Editing a nanobody against a DUF1150 family protein

The nanobody covers a broad surface on its target, a DUF1150 family protein from Alphaproteobacteria. A helix offers a hydrophobic patch of phenylalanine and leucine, strands mix nonpolar side chains with charged ones, and loops expose backbone groups for hydrogen bonding.

Target sequence: MNTPFERFSPDQFAALGVDRLAYVRPAIVDGCNVYTIHNADGNKIGMMAERDIAFAAVKQHDMEPVSVH

Starting nanobody: QVQLQESGGGSVQPGGSLTLSCAASGYTDNILAMGWFRQAPGKENEGVAAIFSDSGRTTYADSVKGRFTISRDNAKDTVYLRMNSLKPEDTAIYYCASKSVPEGTDPVKDYWGQGTQVTVSS

Predicted complex (target, then binder):
């Protein structure tokens, strides 16, 4: 099982604009629910107390927010 | 972590239609986007279409806009590519891909299917 793309590719989703996504992950800190925001490379780029605020912040930066678990 | 299985490829005359399907299985909870890519003989791969998991927003390569439609069935973790007005230039191996966060880890990873052949010729 093999795809010829993986070995040679930069992020091929980027040509379709999918590099402009950020994912929002729930986390618990000291018993409080928070949401961390990550770019497509997995780097944390923010944190908010509420999911809707995290989504709004991502949209303000012209990215597509996506929830993960 | 994520397994992708394409189906629906085949041969068709110019002007014809085909619909490709891609079923995702395994750890599918954290799929961020799914898409279709293609590689014609002697050419570099090309992104065709993508769909974001939460919003359902779609993107398309200029070469297929107005002819191809990506859609999804969230109940089955399946995306589709409806291809109309097919041209010989659309002949390629079509690959389904997902951009996903693996279980328990960062960073994002791309997962790929094995490909399905589409041939447009008279």
């Amino acid at each position: 099982m093999n795809t010829p793309f993986e070995r040679f590719s930069p992020d091929q989703f980027a040509a379709l604009g999918v590099d402009r996504l950020a994912y929002v992950r729930p986390a618990i800190v000291d018993g409080c629910n928070v949401y961390t925001i990550h770019n497509a490379d997995g780097n944390k780029i923010g944190m908010m107390a509420e999911r809707d605020i995290a989504f709004a912040a991502v949209k303000q930066h012209d990215m597509e927010p996506v929830s993960v678990h | 972590q994520v397994q992708l299985q394409e189906s629906g490829g085949g041969s068709v005359q110019p002007g014809g239609s085909l619909t490709l399907s891609c079923a995702a299985s395994g750890y599918t909870d954290n799929i961020l986007a799914m898409g279709w890519f293609r590689q014609a003989p002697g050419k570099e791969n090309e992104g065709v279409a993508a769909i974001f998991s939460d919003s359902g927003r779609t993107t398309y390569a200029d070469s297929v806009k107005g002819r191809f439609t990506i859609s999804r069935d969230n109940a089955k973790d399946t995306v589709y590519l409806r291809m109309n007005s097919l041209k010989p230039e659309d002949t390629a191996i079509y690959y389904c891909a997902s951009k996903s966060v693996p279980e328990g880890t960062d960073p994002v990873k791309d997962y790929w299917g094995q490909g399905t052949q589409v041939t447009v010729s008279s």

Residues are numbered sequentially along each chain, not by an antibody scheme, and belong to the binder unless marked as the target's. Each step edits the parent sequence, meaning the best design so far. All structures and binding effects here are computed estimates, untested by experiment.

Step 1. What F52V does, in the prediction, is boost binding greatly. In CDR2, phenylalanine lies against target V18, L21 and E64, while valine keeps only target V18. Hydrogen bonds from D54 and S55 are lost, but A33 and A50 now meet target F13, and R57 bonds to the backbone of target G17. The smaller side chain may let its neighbors settle closer. F52V enters the parent sequence.

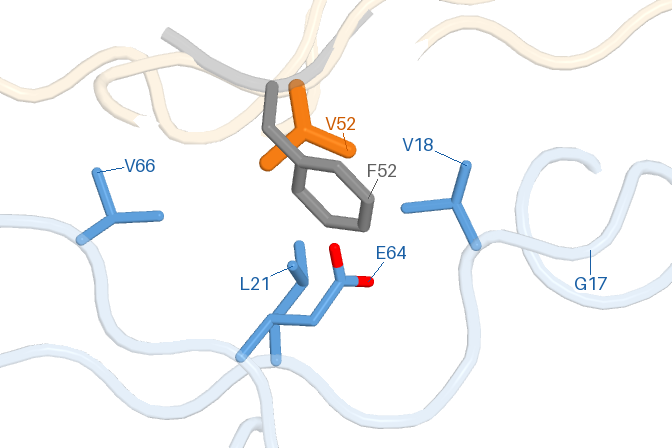
F52V is shown with the old side chain in gray, the new one in orange, and target G17, V18, L21, E64 and V66 in blue. Here and below, any dashes link polar atoms that lie close in one sampled model; the text goes by what most predictions agree on, which may be fewer bonds.

Step 2. The G35S/V101Q variant is expected to bind far less tightly than the parent sequence. Q101 in CDR3 stays against target Y23 and adds a hydrogen bond to target R25, while S35 in CDR1 grazes target L16 and V18. However, D29, L32 and A33 lose target H69, Y23 and F13, respectively. Adding a side chain at 35 may displace CDR1, though either edit could be responsible. Both are dropped.

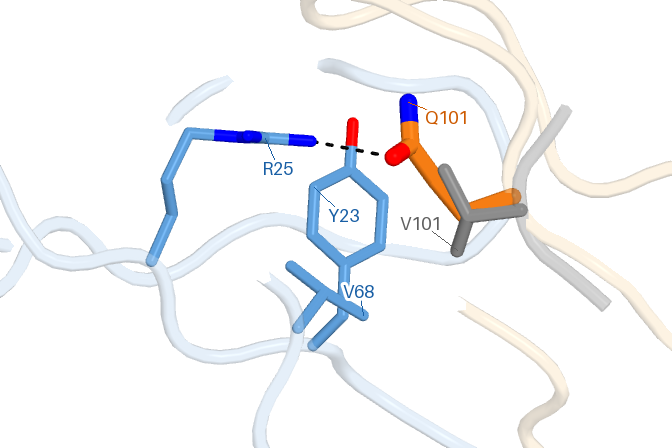
V101Q is shown with target Y23, R25 and V68.

Step 3. Set against the parent sequence, N30Q has about the same predicted binding. In CDR1, asparagine touches target V68 and hydrogen-bonds to the backbone of target H69. The longer glutamine bonds to target R25 instead, apparently an even trade. N30 stays.

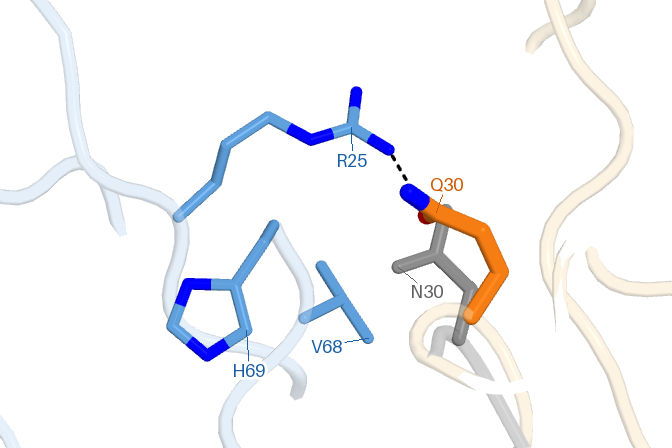
N30Q is shown with target R25, V68 and H69.

Step 4. V52L is predicted to make a much looser binder. Leucine keeps the contact with target V18 and also reaches target E64. Its extra carbon may crowd the site or place nonpolar surface against a charge, so an added contact need not help. V52 stays.

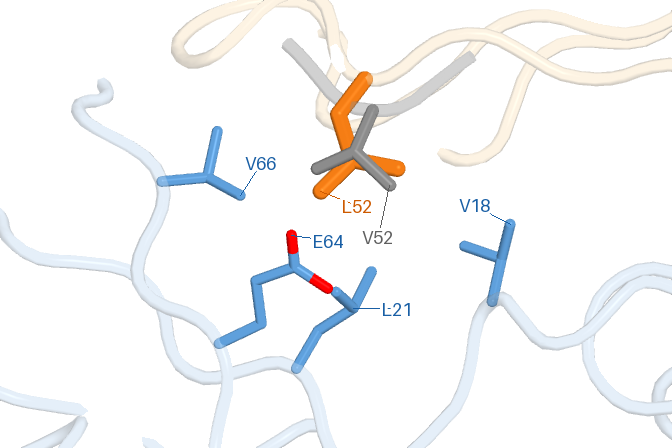
V52L is shown with target V18, L21, E64 and V66.

Step 5. Introducing D29S/R57F sharply lowers computed affinity. R57 in CDR2 forms a salt bridge with target E64 and a hydrogen bond to the target G17 backbone. Phenylalanine can make neither and finds no lasting partner. S29 only brushes target H69, and V108 loses its backbone bond to target A40. Losing the arginine is a plausible cause, though it is not tested alone. Neither edit is kept.

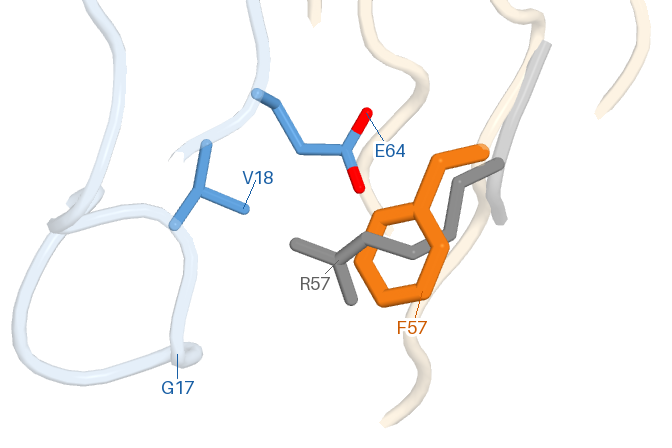
R57F is shown with target G17, V18 and E64.

Step 6. Basically, N30M leaves predicted binding where it is. Methionine keeps the nonpolar contact with target V68 but gives up the hydrogen bond to target H69, suggesting that this bond adds little net benefit. The parent sequence is unchanged.

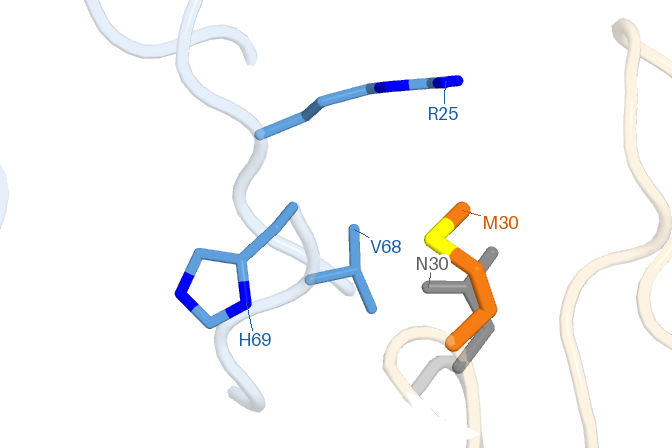
N30M is shown with target R25, V68 and H69.

Step 7. What S55H does is reduce modeled binding. The CDR2 serine skims target E64, whereas histidine holds no stable contact, and V52 now meets target E64. These small shifts do not clearly explain the loss. S55 stays.

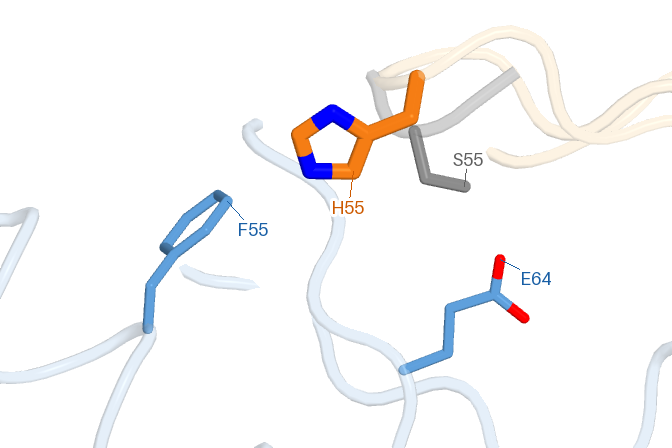
S55H is shown with target F55 and E64.

Step 8. The I31N/L32R/D106A variant is predicted to bind far less tightly than the parent sequence. It cannot be placed reliably on the target, so its contacts are unknown. In the parent sequence, I31 is peripheral, L32 nestles against target L21, Y23 and V66, and D106 in CDR3 forms a salt bridge with target R25. Burying arginine in that hydrophobic patch would probably be costly, but the effects cannot be separated. All three are dropped.

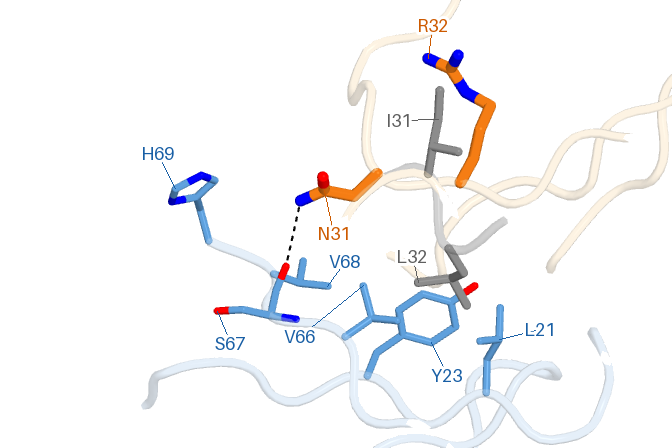
I31N/L32R is shown with target L21, Y23 and V66 through H69.

Step 9. Set against the parent sequence, S53G/D54V has inferior predicted binding. D54 in CDR2 rests on target V66 and hydrogen-bonds to the target S67 backbone, and valine does neither. Position 53 remains marginal. New hydrogen bonds appear elsewhere, but R57 loses its bond to target G17 and V108 its bond to target A40. The missing polar group, glycine's flexibility or both may unsettle the loop. Neither edit is kept.

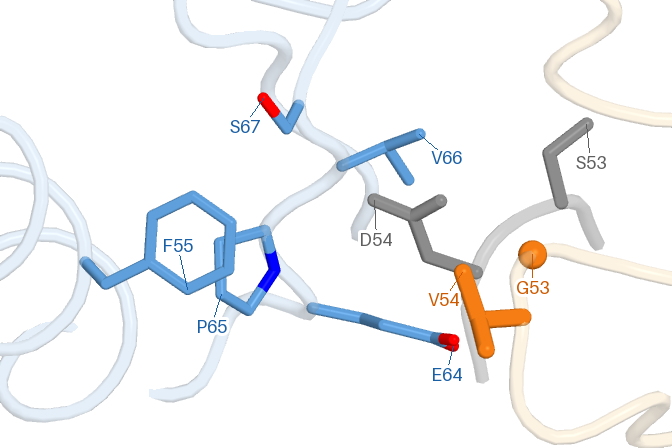
S53G/D54V is shown with target F55 and E64 through S67.

Step 10. R57I/T59E is expected to make a looser binder. I57 still touches target E64 but loses the salt bridge and the bond to target G17. E59, also in CDR2, trades threonine's hydrogen bond to the target L16 backbone for contact with target V18. Simple contact seems a poor substitute for these polar links. The parent sequence stands.

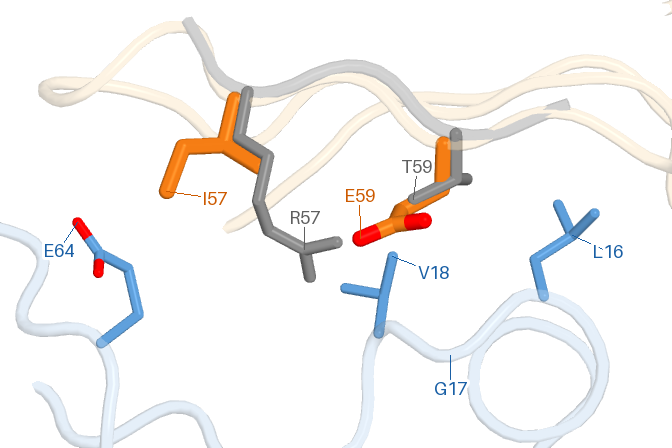
R57I/T59E is shown with target L16, G17, V18 and E64.

Step 11. Introducing N30W/G35N greatly lowers predicted affinity. W30 lies across target R25 and V68 without bonding to target H69, and N35 reaches target F8. Meanwhile D29, L32 and A33 each lose a contact. The resemblance to step 2 suggests that position 35 has little room, although it is edited alongside another position both times. Both edits are dropped.

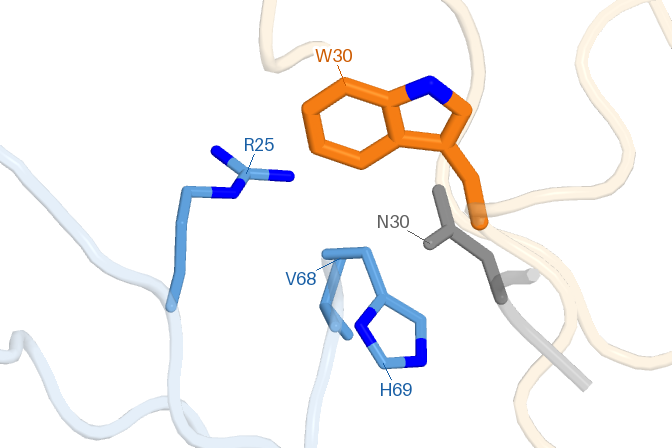
N30W is shown with target R25, V68 and H69.

Step 12. Basically, V52H/A97I pushes computed binding far downward. H52 leaves target V18 for target L21 and E64, hydrogen-bonding to the latter. I97 in CDR3 touches target F13 as alanine does, but A33 and framework F37 lose that ring. Extra bulk at either position may hold the binder away from the helix. Neither edit is kept.

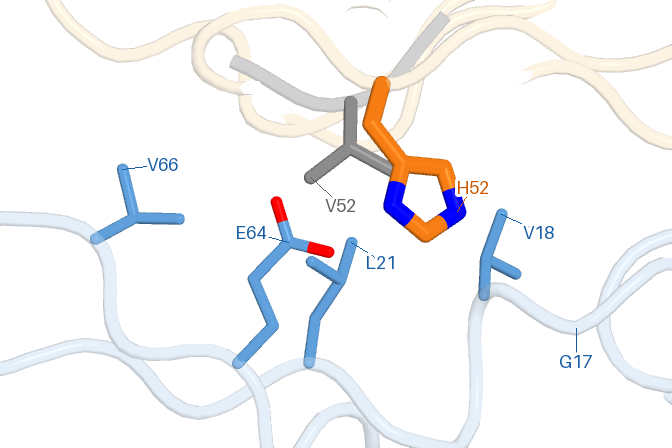
V52H is shown with target G17, V18, L21, E64 and V66.

Step 13. What S53Y/P107S does is boost predicted binding. In CDR3, proline only skirts the target loop from A40 to G42, whereas serine, a hydrogen-bond donor, bonds to the target D41 backbone. Y53 stays at the fringe, near target P65 and V66. The new bond is an appealing explanation, but CDR1 contacts also shift and neither edit is isolated. Both join the parent sequence.

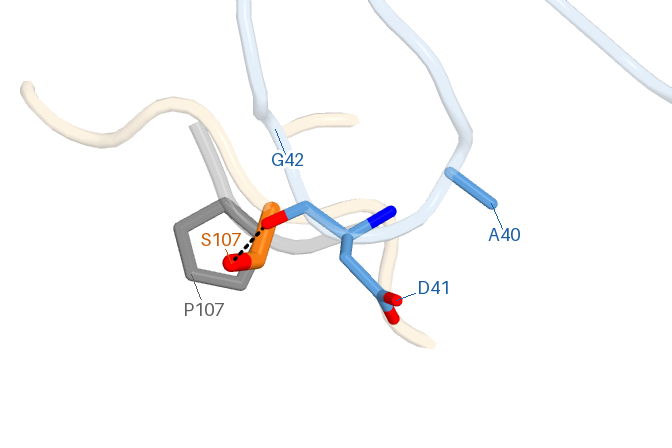
P107S is shown with target A40, D41 and G42.

Step 14. The Y53W/D106S/V108M variant is expected to bind more tightly than the parent sequence. M108 exchanges valine's contact with target Y23 for target L21 and A22, keeping its hold on target A40. Its longer, flexible side chain may fit this nonpolar surface better. S106 gives up the salt bridge to target R25 but retains a bond from its backbone to target Y23, and W53 only grazes target V66. All three are carried forward.

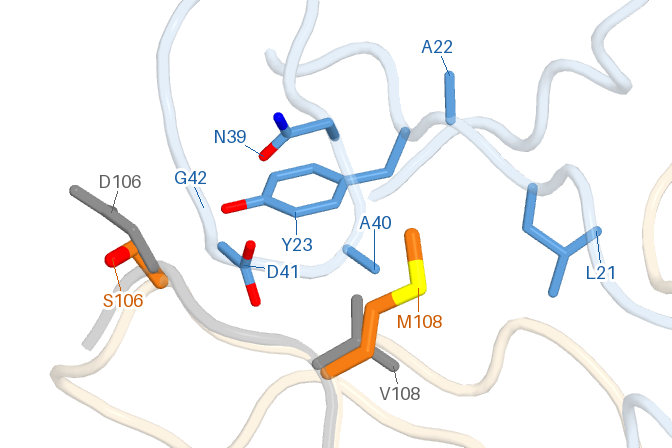
D106S/V108M is shown with target L21 through Y23 and N39 through G42.

Step 15. Set against the parent sequence, the reversion M108V has inferior computed binding. Valine returns to target Y23 and gives up target L21 and A22, while the backbone bond to target A40 persists. This single edit shows that methionine contributes to the prediction, probably through its reach. M108 stays.

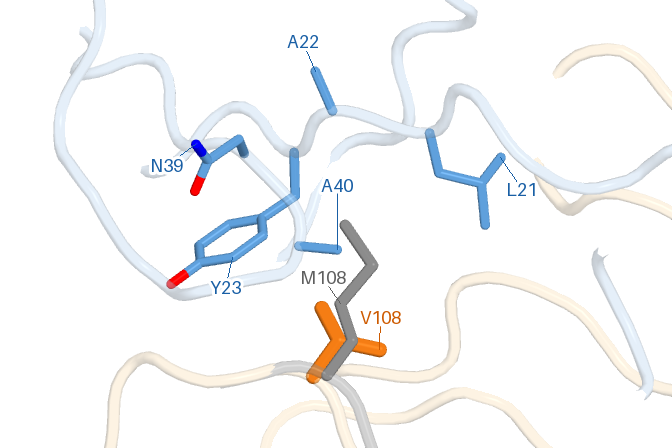
M108V is shown with target L21, A22, Y23, N39 and A40.

Step 16. N30H/A33Y/S106L is predicted to make a much looser binder. H30 touches target V68 and H69 without the hydrogen bond, and L106 keeps serine's contacts. Y33 in CDR1 presses on target V18 and L21, which alanine scarcely reaches, while V52 loses target V18 and both A50 and A97 lose target F13. The tyrosine may act as a wedge, though the other edits could contribute. All are dropped.

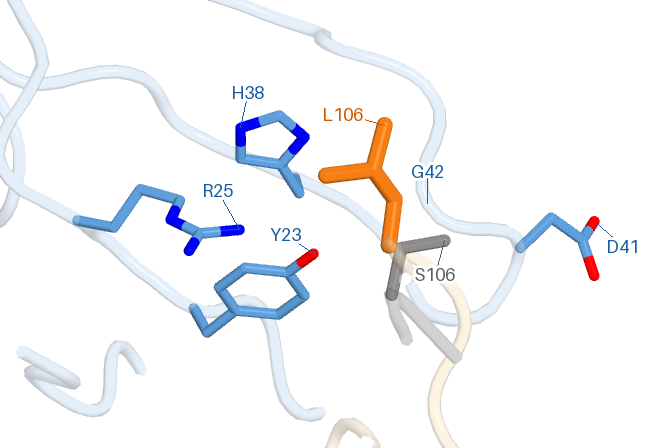
S106L is shown with target Y23, R25, H38, D41 and G42.

The best design comes from step 14. It carries F52V/S53W/D106S/P107S/V108M and is predicted to bind far better than the starting nanobody.

Final sequence: QVQLQESGGGSVQPGGSLTLSCAASGYTDNILAMGWFRQAPGKENEGVAAIVWDSGRTTYADSVKGRFTISRDNAKDTVYLRMNSLKPEDTAIYYCASKSVPEGTSSMKDYWGQGTQVTVSS

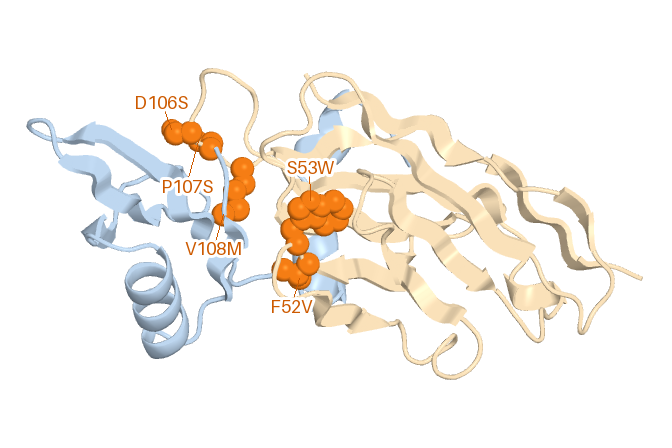
The final complex is shown with the target in pale blue, the binder in pale orange, and side chains that differ from the start as orange spheres.

For this target, the predictions favor a closely fitted hydrophobic center. Binder F37, A50 and A97 cover target F13, L32 covers target L21, Y23 and V66, and V52 meets target V18 and L21. The clearest preferences, each supported by single edits, are a compact valine at 52 and a long, flexible methionine at 108.

Around that center, the favored designs keep polar partners: R57 for target E64 and G17, and D54, T59 and S107 for the backbones of target S67, L16 and D41. That evidence comes from combined edits and is less certain. Position 30 accepts glutamine or methionine with little predicted change.

The predictions argue against larger residues at 52 and histidine at 55. More tentatively, they disfavor added bulk at 33, 35 and 97, a charge at 32, and nonpolar replacements at 54 and 57. They favor side chains that fit their own site while letting neighboring residues keep their contacts.